The starting design is a nanobody modelled against a helix-turn-helix transcriptional regulator from Desulfovibrio, with CDR2 lying across a largely helical surface and CDR3 at its edge. Every structure and verdict on binding here is predicted, and none is measured.

Target: MQEKDSLNWAMASVIYEARKAAGLTQVELADFSGLSKPYVSGLERGNINASVFALVRVAEVLKVSPAELMARVEREIAKGPAKPQKETGRPKG

Starting design: EVQLQASGGGLVQAGGSLRLSCAASGSSTSIVSMAWYRQSPGKERELVAKSYGKYTYLADSVKGRFTISNDAAKNTVDLQMNSLKPEDTAVYYCNAQARSSDSPSGDTYDVWGQGTQVTVSS

Folding the sequences together gives this model.
Amino acid sequence: MQEKDSLNWAMASVIYEARKAAGLTQVELADFSGLSKPYVSGLERGNINASVFALVRVAEVLKVSPAELMARVEREIAKGPAKPQKETGRPKG
Amino acid sequence: EVQLQASGGGLVQAGGSLRLSCAASGSSTSIVSMAWYRQSPGKERELVAKSYGKYTYLADSVKGRFTISNDAAKNTVDLQMNSLKPEDTAVYYCNAQARSSDSPSGDTYDVWGQGTQVTVSS
């Protein structure tokens, strides 16, 4: 996994887990944050370099400060390689 | 541990209004969101409205006619249904997503109330 893909994958994982913990679907997160559904889906697939404004809005909806969100991203990166996606072990990015 | 009590259903003529109310009771939990779903015969249960903190969601089919409001201090959520149509006829279910106080960073779990019938006659 390349360094760029590692960051986007970590962001995707953190946002996915925070959204599940908040009990929201991607449609609901998009609606509440003022982002499009494709944008939210892309974030969770690691396909989008999130803007700062998008991160702040997502964090507000998920009731996590932007600082805490990034701390989770850093911890996710520190875990090393992403979990295999059904034995591929490689997210896109 | 969390129990939901819904009220306010019934029979109403098309164009009329009903207000559903749902109260969550039970100790040692925090309510993350409360929602109303409905199910018509032969169809799958669908989300009608959700209250999540200061945010509300309404399904496209009810926008402009229904509103959802909450009272976080009482853990209640109300669905105001105006301009009712026969197509709104369904069993309405209250849902809450809760998190145990024993595991405040843990995942939420769903709690469902008993359904209440809403029948809109033409």

Numbering runs sequentially along each chain, without an antibody scheme. In CDR2, the binder's Y52, Y55 and Y57 gather around target F32, and K50 forms a salt bridge with target E28. In CDR3, Q97 rests on target G23, and R99 hydrogen-bonds to the backbone of target A21. Each mutant carries replacements in the binder and is compared with the incumbent, the best design so far.

Q: Y52 lies against target L24, F32, V61 and K63 and hydrogen-bonds to the V61 backbone, while A98 in CDR3 has no lasting contact. What does Y52V+A98V do?

A: The mutant is far inferior by the score and has no reliable pose. Valine probably cannot fill the ring's space and offers no side-chain hydrogen bond, though A98V may contribute.

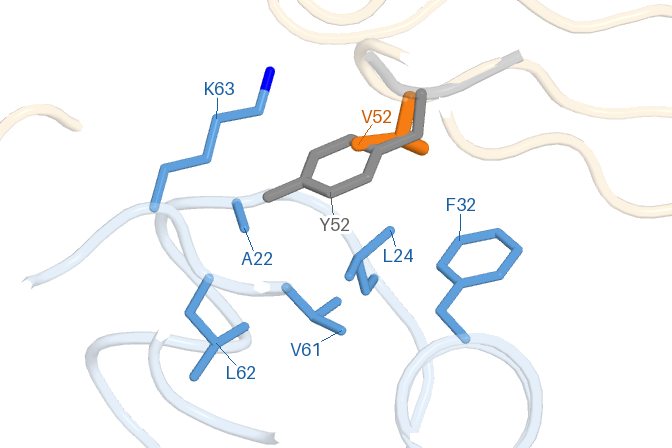
Y52V overlaid on the earlier pose near target L24, F32 and V61, with the old side chain gray, the new orange and the target blue. These views use one predicted model apiece and draw its polar contacts as dashes; only those that persist from model to model count as bonds in the text.

Q: T56 in CDR2 only grazes target D31 and F32. How does Y52M+T56I fare?

A: By the score it is far inferior, again without a trustworthy pose. Methionine is longer than valine but likewise lacks the ring and hydroxyl, which may explain this.

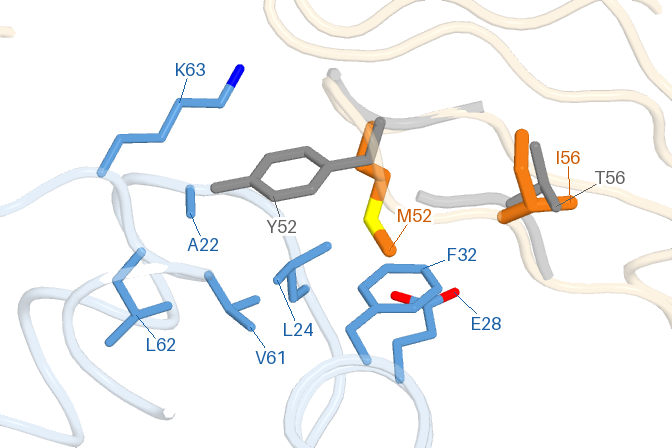
Y52M+T56I overlaid on the earlier pose near target L24, E28, F32 and V61.

Q: Y55 leans on target F32 and V61, as Y52 does. What about Y52F+Y55L?

A: It proves far inferior, and its placement is uncertain. Losing the hydroxyl at 52, the ring at 55, or both could be responsible.

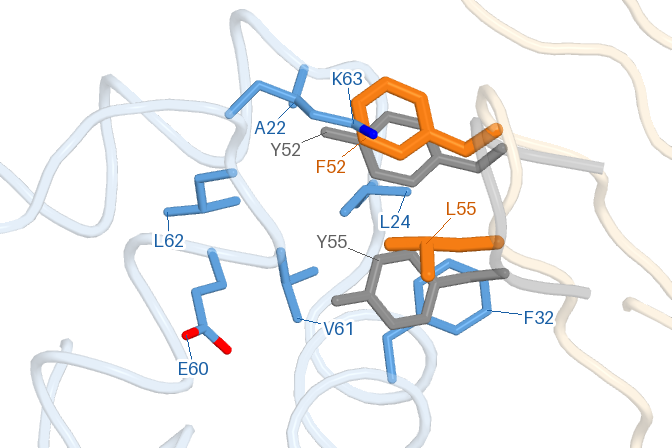
Y52F+Y55L beside target L24, F32 and V61.

Q: G53 in CDR2 brushes target K63, and Y57 lies on target D31 and F32. What comes of G53Y+Y57F?

A: This mutant is superior by the score and becomes the incumbent. Y53 rests against K63, while F57 keeps the old contacts and adds target V27. Broader nonpolar contact probably helps, though neither replacement can be credited alone.

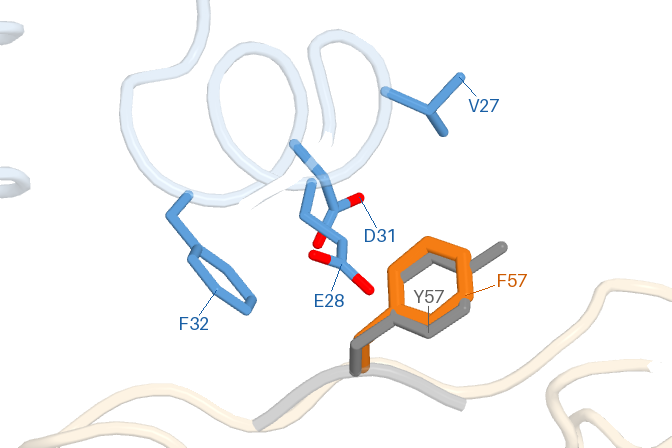
Y57F with target V27, E28, D31 and F32.

Q: In CDR3, D107 skims target K20 and A21, and T108 skims target A21, A22 and G23. How does D107G+T108V compare?

A: It is superior, and both replacements carry forward. G107 still grazes A21, and V108 grazes K20, A21 and G23. Such faint contacts do not explain the gain.

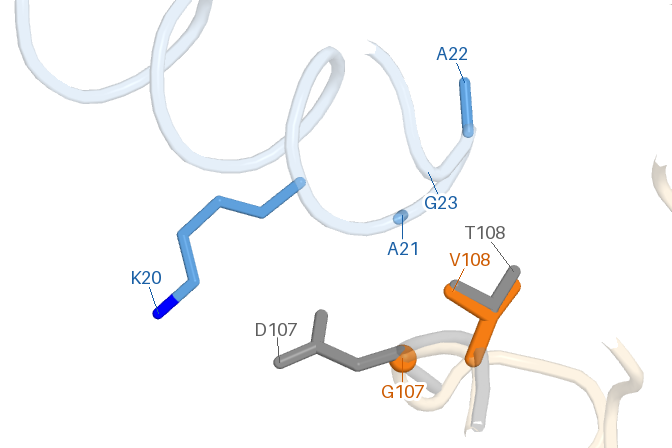
D107G+T108V near target K20, A21, A22 and G23.

Q: Q97 now both touches target G23 and hydrogen-bonds to its backbone, while T56 still grazes target D31 and F32. What follows from T56L+Q97R?

A: The result is far inferior by the score. L56 finds no stable contact, and although R97 keeps the hydrogen bond, the pose shifts. Binder K50 gains contact with F32 and V108 with G23, but three of the incumbent's interactions disappear: K50 with the G23 backbone, Y52 with target A22, and K54 with target E60. The longer arginine may displace the binder.

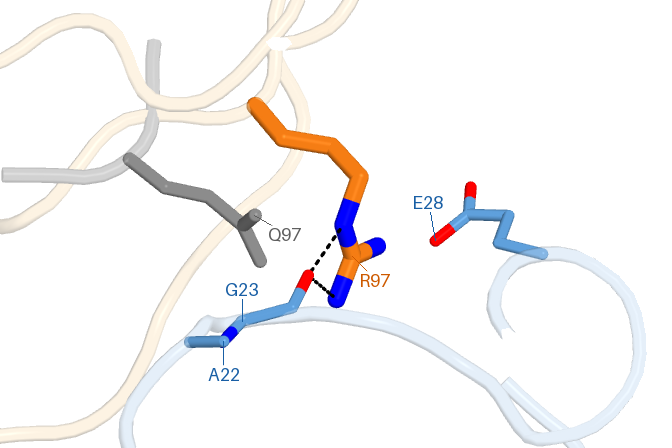
Q97R near target A22, G23 and E28.

Q: K50 pairs with target E28 and hydrogen-bonds to the target G23 backbone, and F57 covers target V27, E28, D31 and F32. What does K50Y+F57L bring?

A: It is far inferior, with no dependable pose. Tyrosine cannot supply the salt bridge and leucine offers less surface, so either could be the cause.

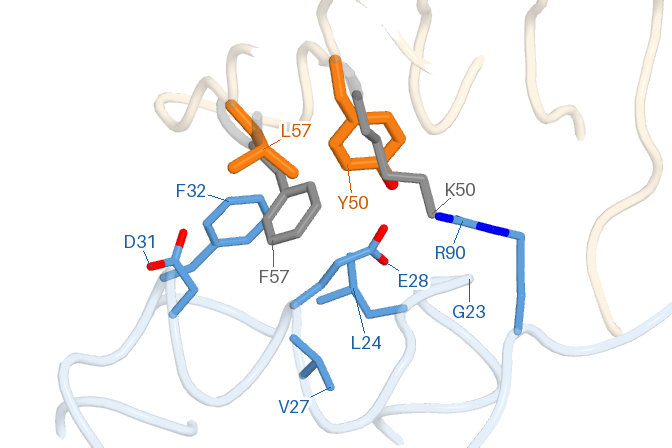
K50Y+F57L near target G23, V27, E28, D31 and F32.

Q: Y52 now lies among target A22, L24, F32 and V61, and G107 grazes target A21. How does Y52R+G107V do?

A: The score marks it far inferior, and no convincing pose emerges. A charge probably suits this nonpolar patch poorly, and valine may also restrict the loop.

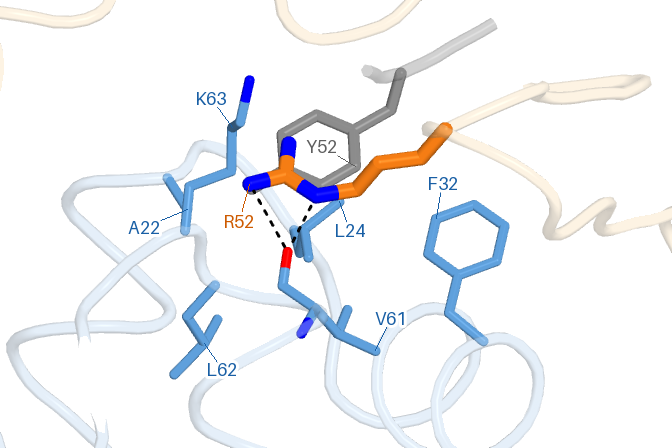
Y52R near target A22, L24, F32 and V61.

Q: K54 in CDR2 forms a salt bridge with target E60, while S100 in CDR3 has no regular contact. What happens with K54E+S100R?

A: The mutant is superior by the score and takes over as incumbent. E54 pairs with target K63 instead, and R100 remains out of steady contact. With both charges nearby on the target, reversal can swap partners. The new pairing may be more favorable, but an indirect effect of R100 is possible.

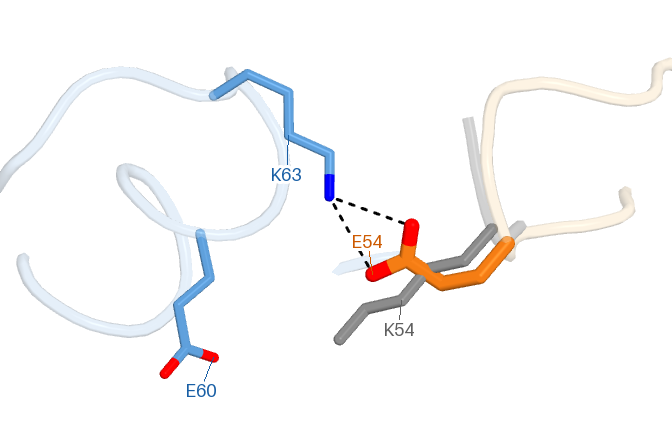
K54E with target E60 and K63.

Q: Y55 still sits on target F32 and V61, and V108 skims target K20 through G23. What about Y55R+V108K?

A: Far inferior by the score, it has no well-defined pose. Both replacements bring positive charge to largely nonpolar surroundings, a plausible mismatch.

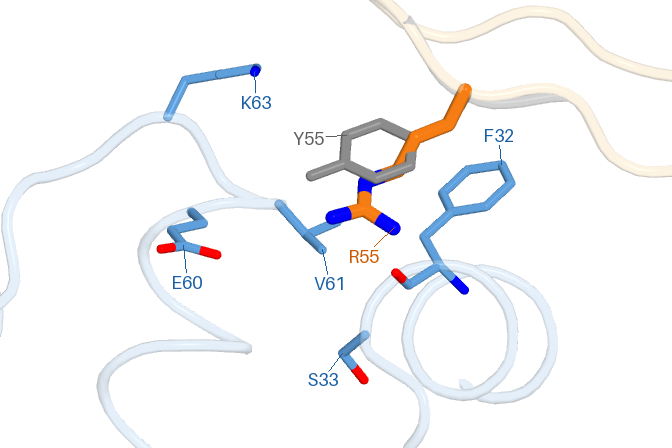
Y55R overlaid on the earlier pose near target F32, E60 and V61.

Q: At the same positions, how does the uncharged pair Y55Q+V108L fare?

A: It too is far inferior. Q55 touches target F32 and hydrogen-bonds to its backbone but loses target V61. L108 makes the same light contacts as valine, and binder Q97 loses its hydrogen bond to target G23. A new polar bond apparently cannot make up for these losses.

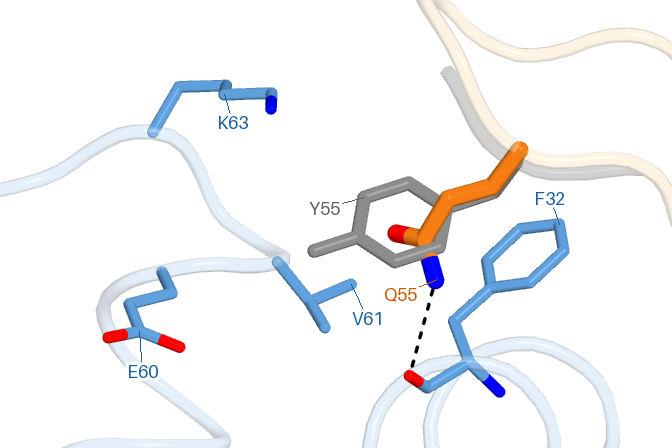
Y55Q near target F32, E60 and V61.

Q: With Y52 bonded to the target V61 backbone and V108 grazing target K20 through G23, what does Y52F+V108F do?

A: By the score, it is far inferior. F52 stays against target L24, F32 and V61 but loses A22 and the hydrogen bond. F108 presses on target A21 through G23, while binder Q97 loses its hold on G23. The missing hydroxyl probably matters, and the bulk at 108 may crowd out Q97.

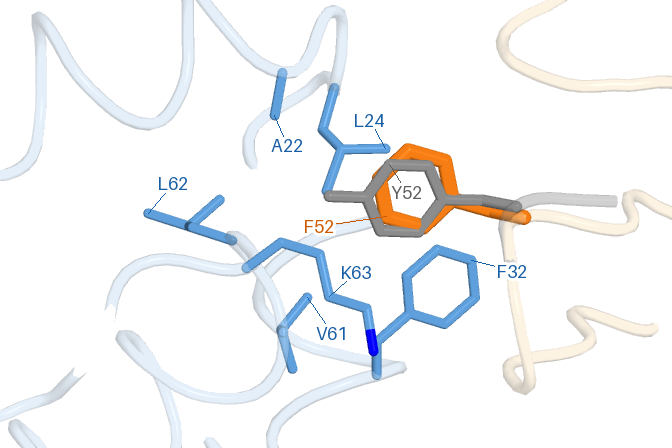
Y52F near target A22, L24, F32 and V61.

Q: Y53 rests on target K63, and G106 in CDR3 brushes target A21. What comes of Y53R+G106R?

A: This pair is far inferior. R53 still touches K63, R106 has no lasting contact, and the binder's framework residue L47 loses the incumbent's contact with target E28. Repulsion between R53 and K63, or lost flexibility at 106, could be involved.

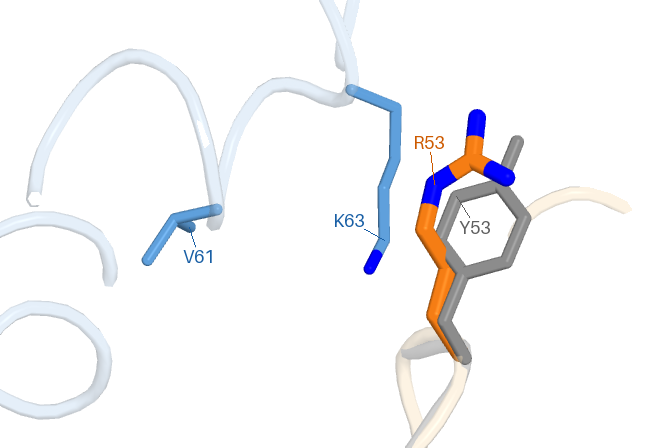
Y53R beside target V61 and K63.

Q: F57 spans target V27, E28, D31 and F32, and Q97 bonds to the target G23 backbone. How does F57K+Q97L compare?

A: It is inferior by the score, though less drastically. K57 keeps E28 and F32 and forms a salt bridge with D31, but gives up V27. L97 touches G23 without the hydrogen bond, and binder L47 leaves E28. The salt bridge seems not to repay these losses.

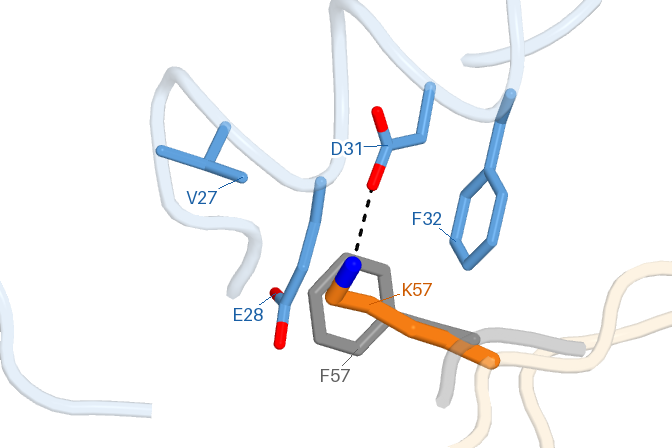
F57K with target V27, E28, D31 and F32.

Q: Y53 leans on target K63, and R99 hydrogen-bonds to the target A21 backbone. What does Y53E+R99D yield?

A: The score finds it plainly inferior. E53 touches K63 without forming a salt bridge, D99 has no stable contact, and binder Q97 loses its bond to target G23. A weakened CDR3 grip is a likely contributor.

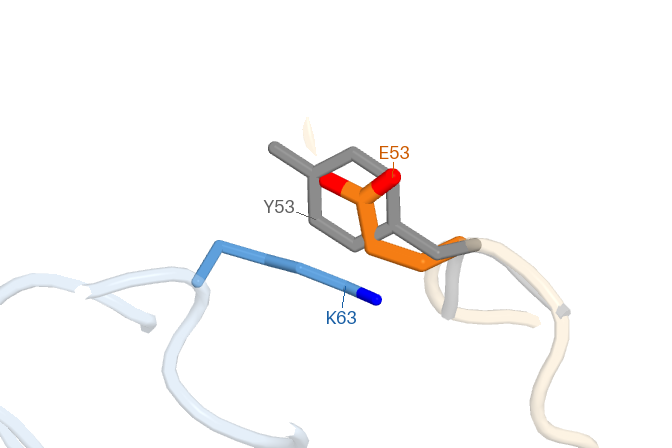
Y53E beside target K63.

Q: Y53 contacts target K63 and G107 grazes target A21. What happens when Y53G+G107D restores their starting residues?

A: The mutant is far inferior by the score. Neither residue keeps a steady contact, and binder L47 loses target E28. At least one of the earlier replacements therefore seems to matter.

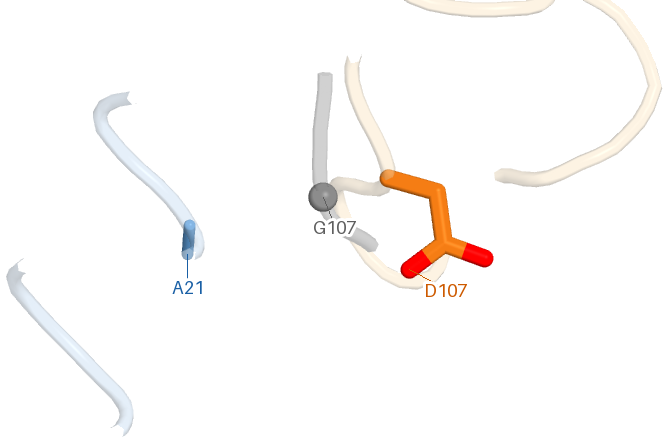
G107D near target A21.

The best design carries G53Y+K54E+Y57F+S100R+D107G+T108V. It is far superior to the start by the score, and its interface is predicted with confidence.

Final design: EVQLQASGGGLVQAGGSLRLSCAASGSSTSIVSMAWYRQSPGKERELVAKSYYEYTFLADSVKGRFTISNDAAKNTVDLQMNSLKPEDTAVYYCNAQARRSDSPSGGVYDVWGQGTQVTVSS

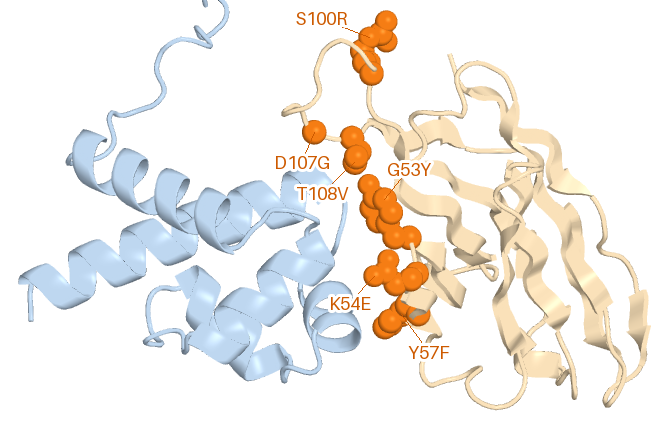
The whole final complex, with the target pale blue, the binder pale orange and side chains that differ from the start as orange spheres.

The predictions favor an aromatic CDR2 around the target's nonpolar L24, F32 and V61. They favor tyrosine at binder position 52 for its ring and its bond to the V61 backbone, tyrosine at 55, and phenylalanine at 57 reaching target V27. Around this core, binder K50 supplies a positive charge for target E28, which L47 also touches, while Y53 and the acidic E54 meet target K63. Hydrogen-bond donors at binder K50, Q97 and R99 hold the target backbone at G23 and A21.

Because the replacements come in pairs, these preferences are inferences. The predictions argue against replacing Y52 or Y55, trading nonpolar contact for a new polar bond, placing positive charge at 53, or enlarging binder positions 106 to 108 beyond their glycines and valine.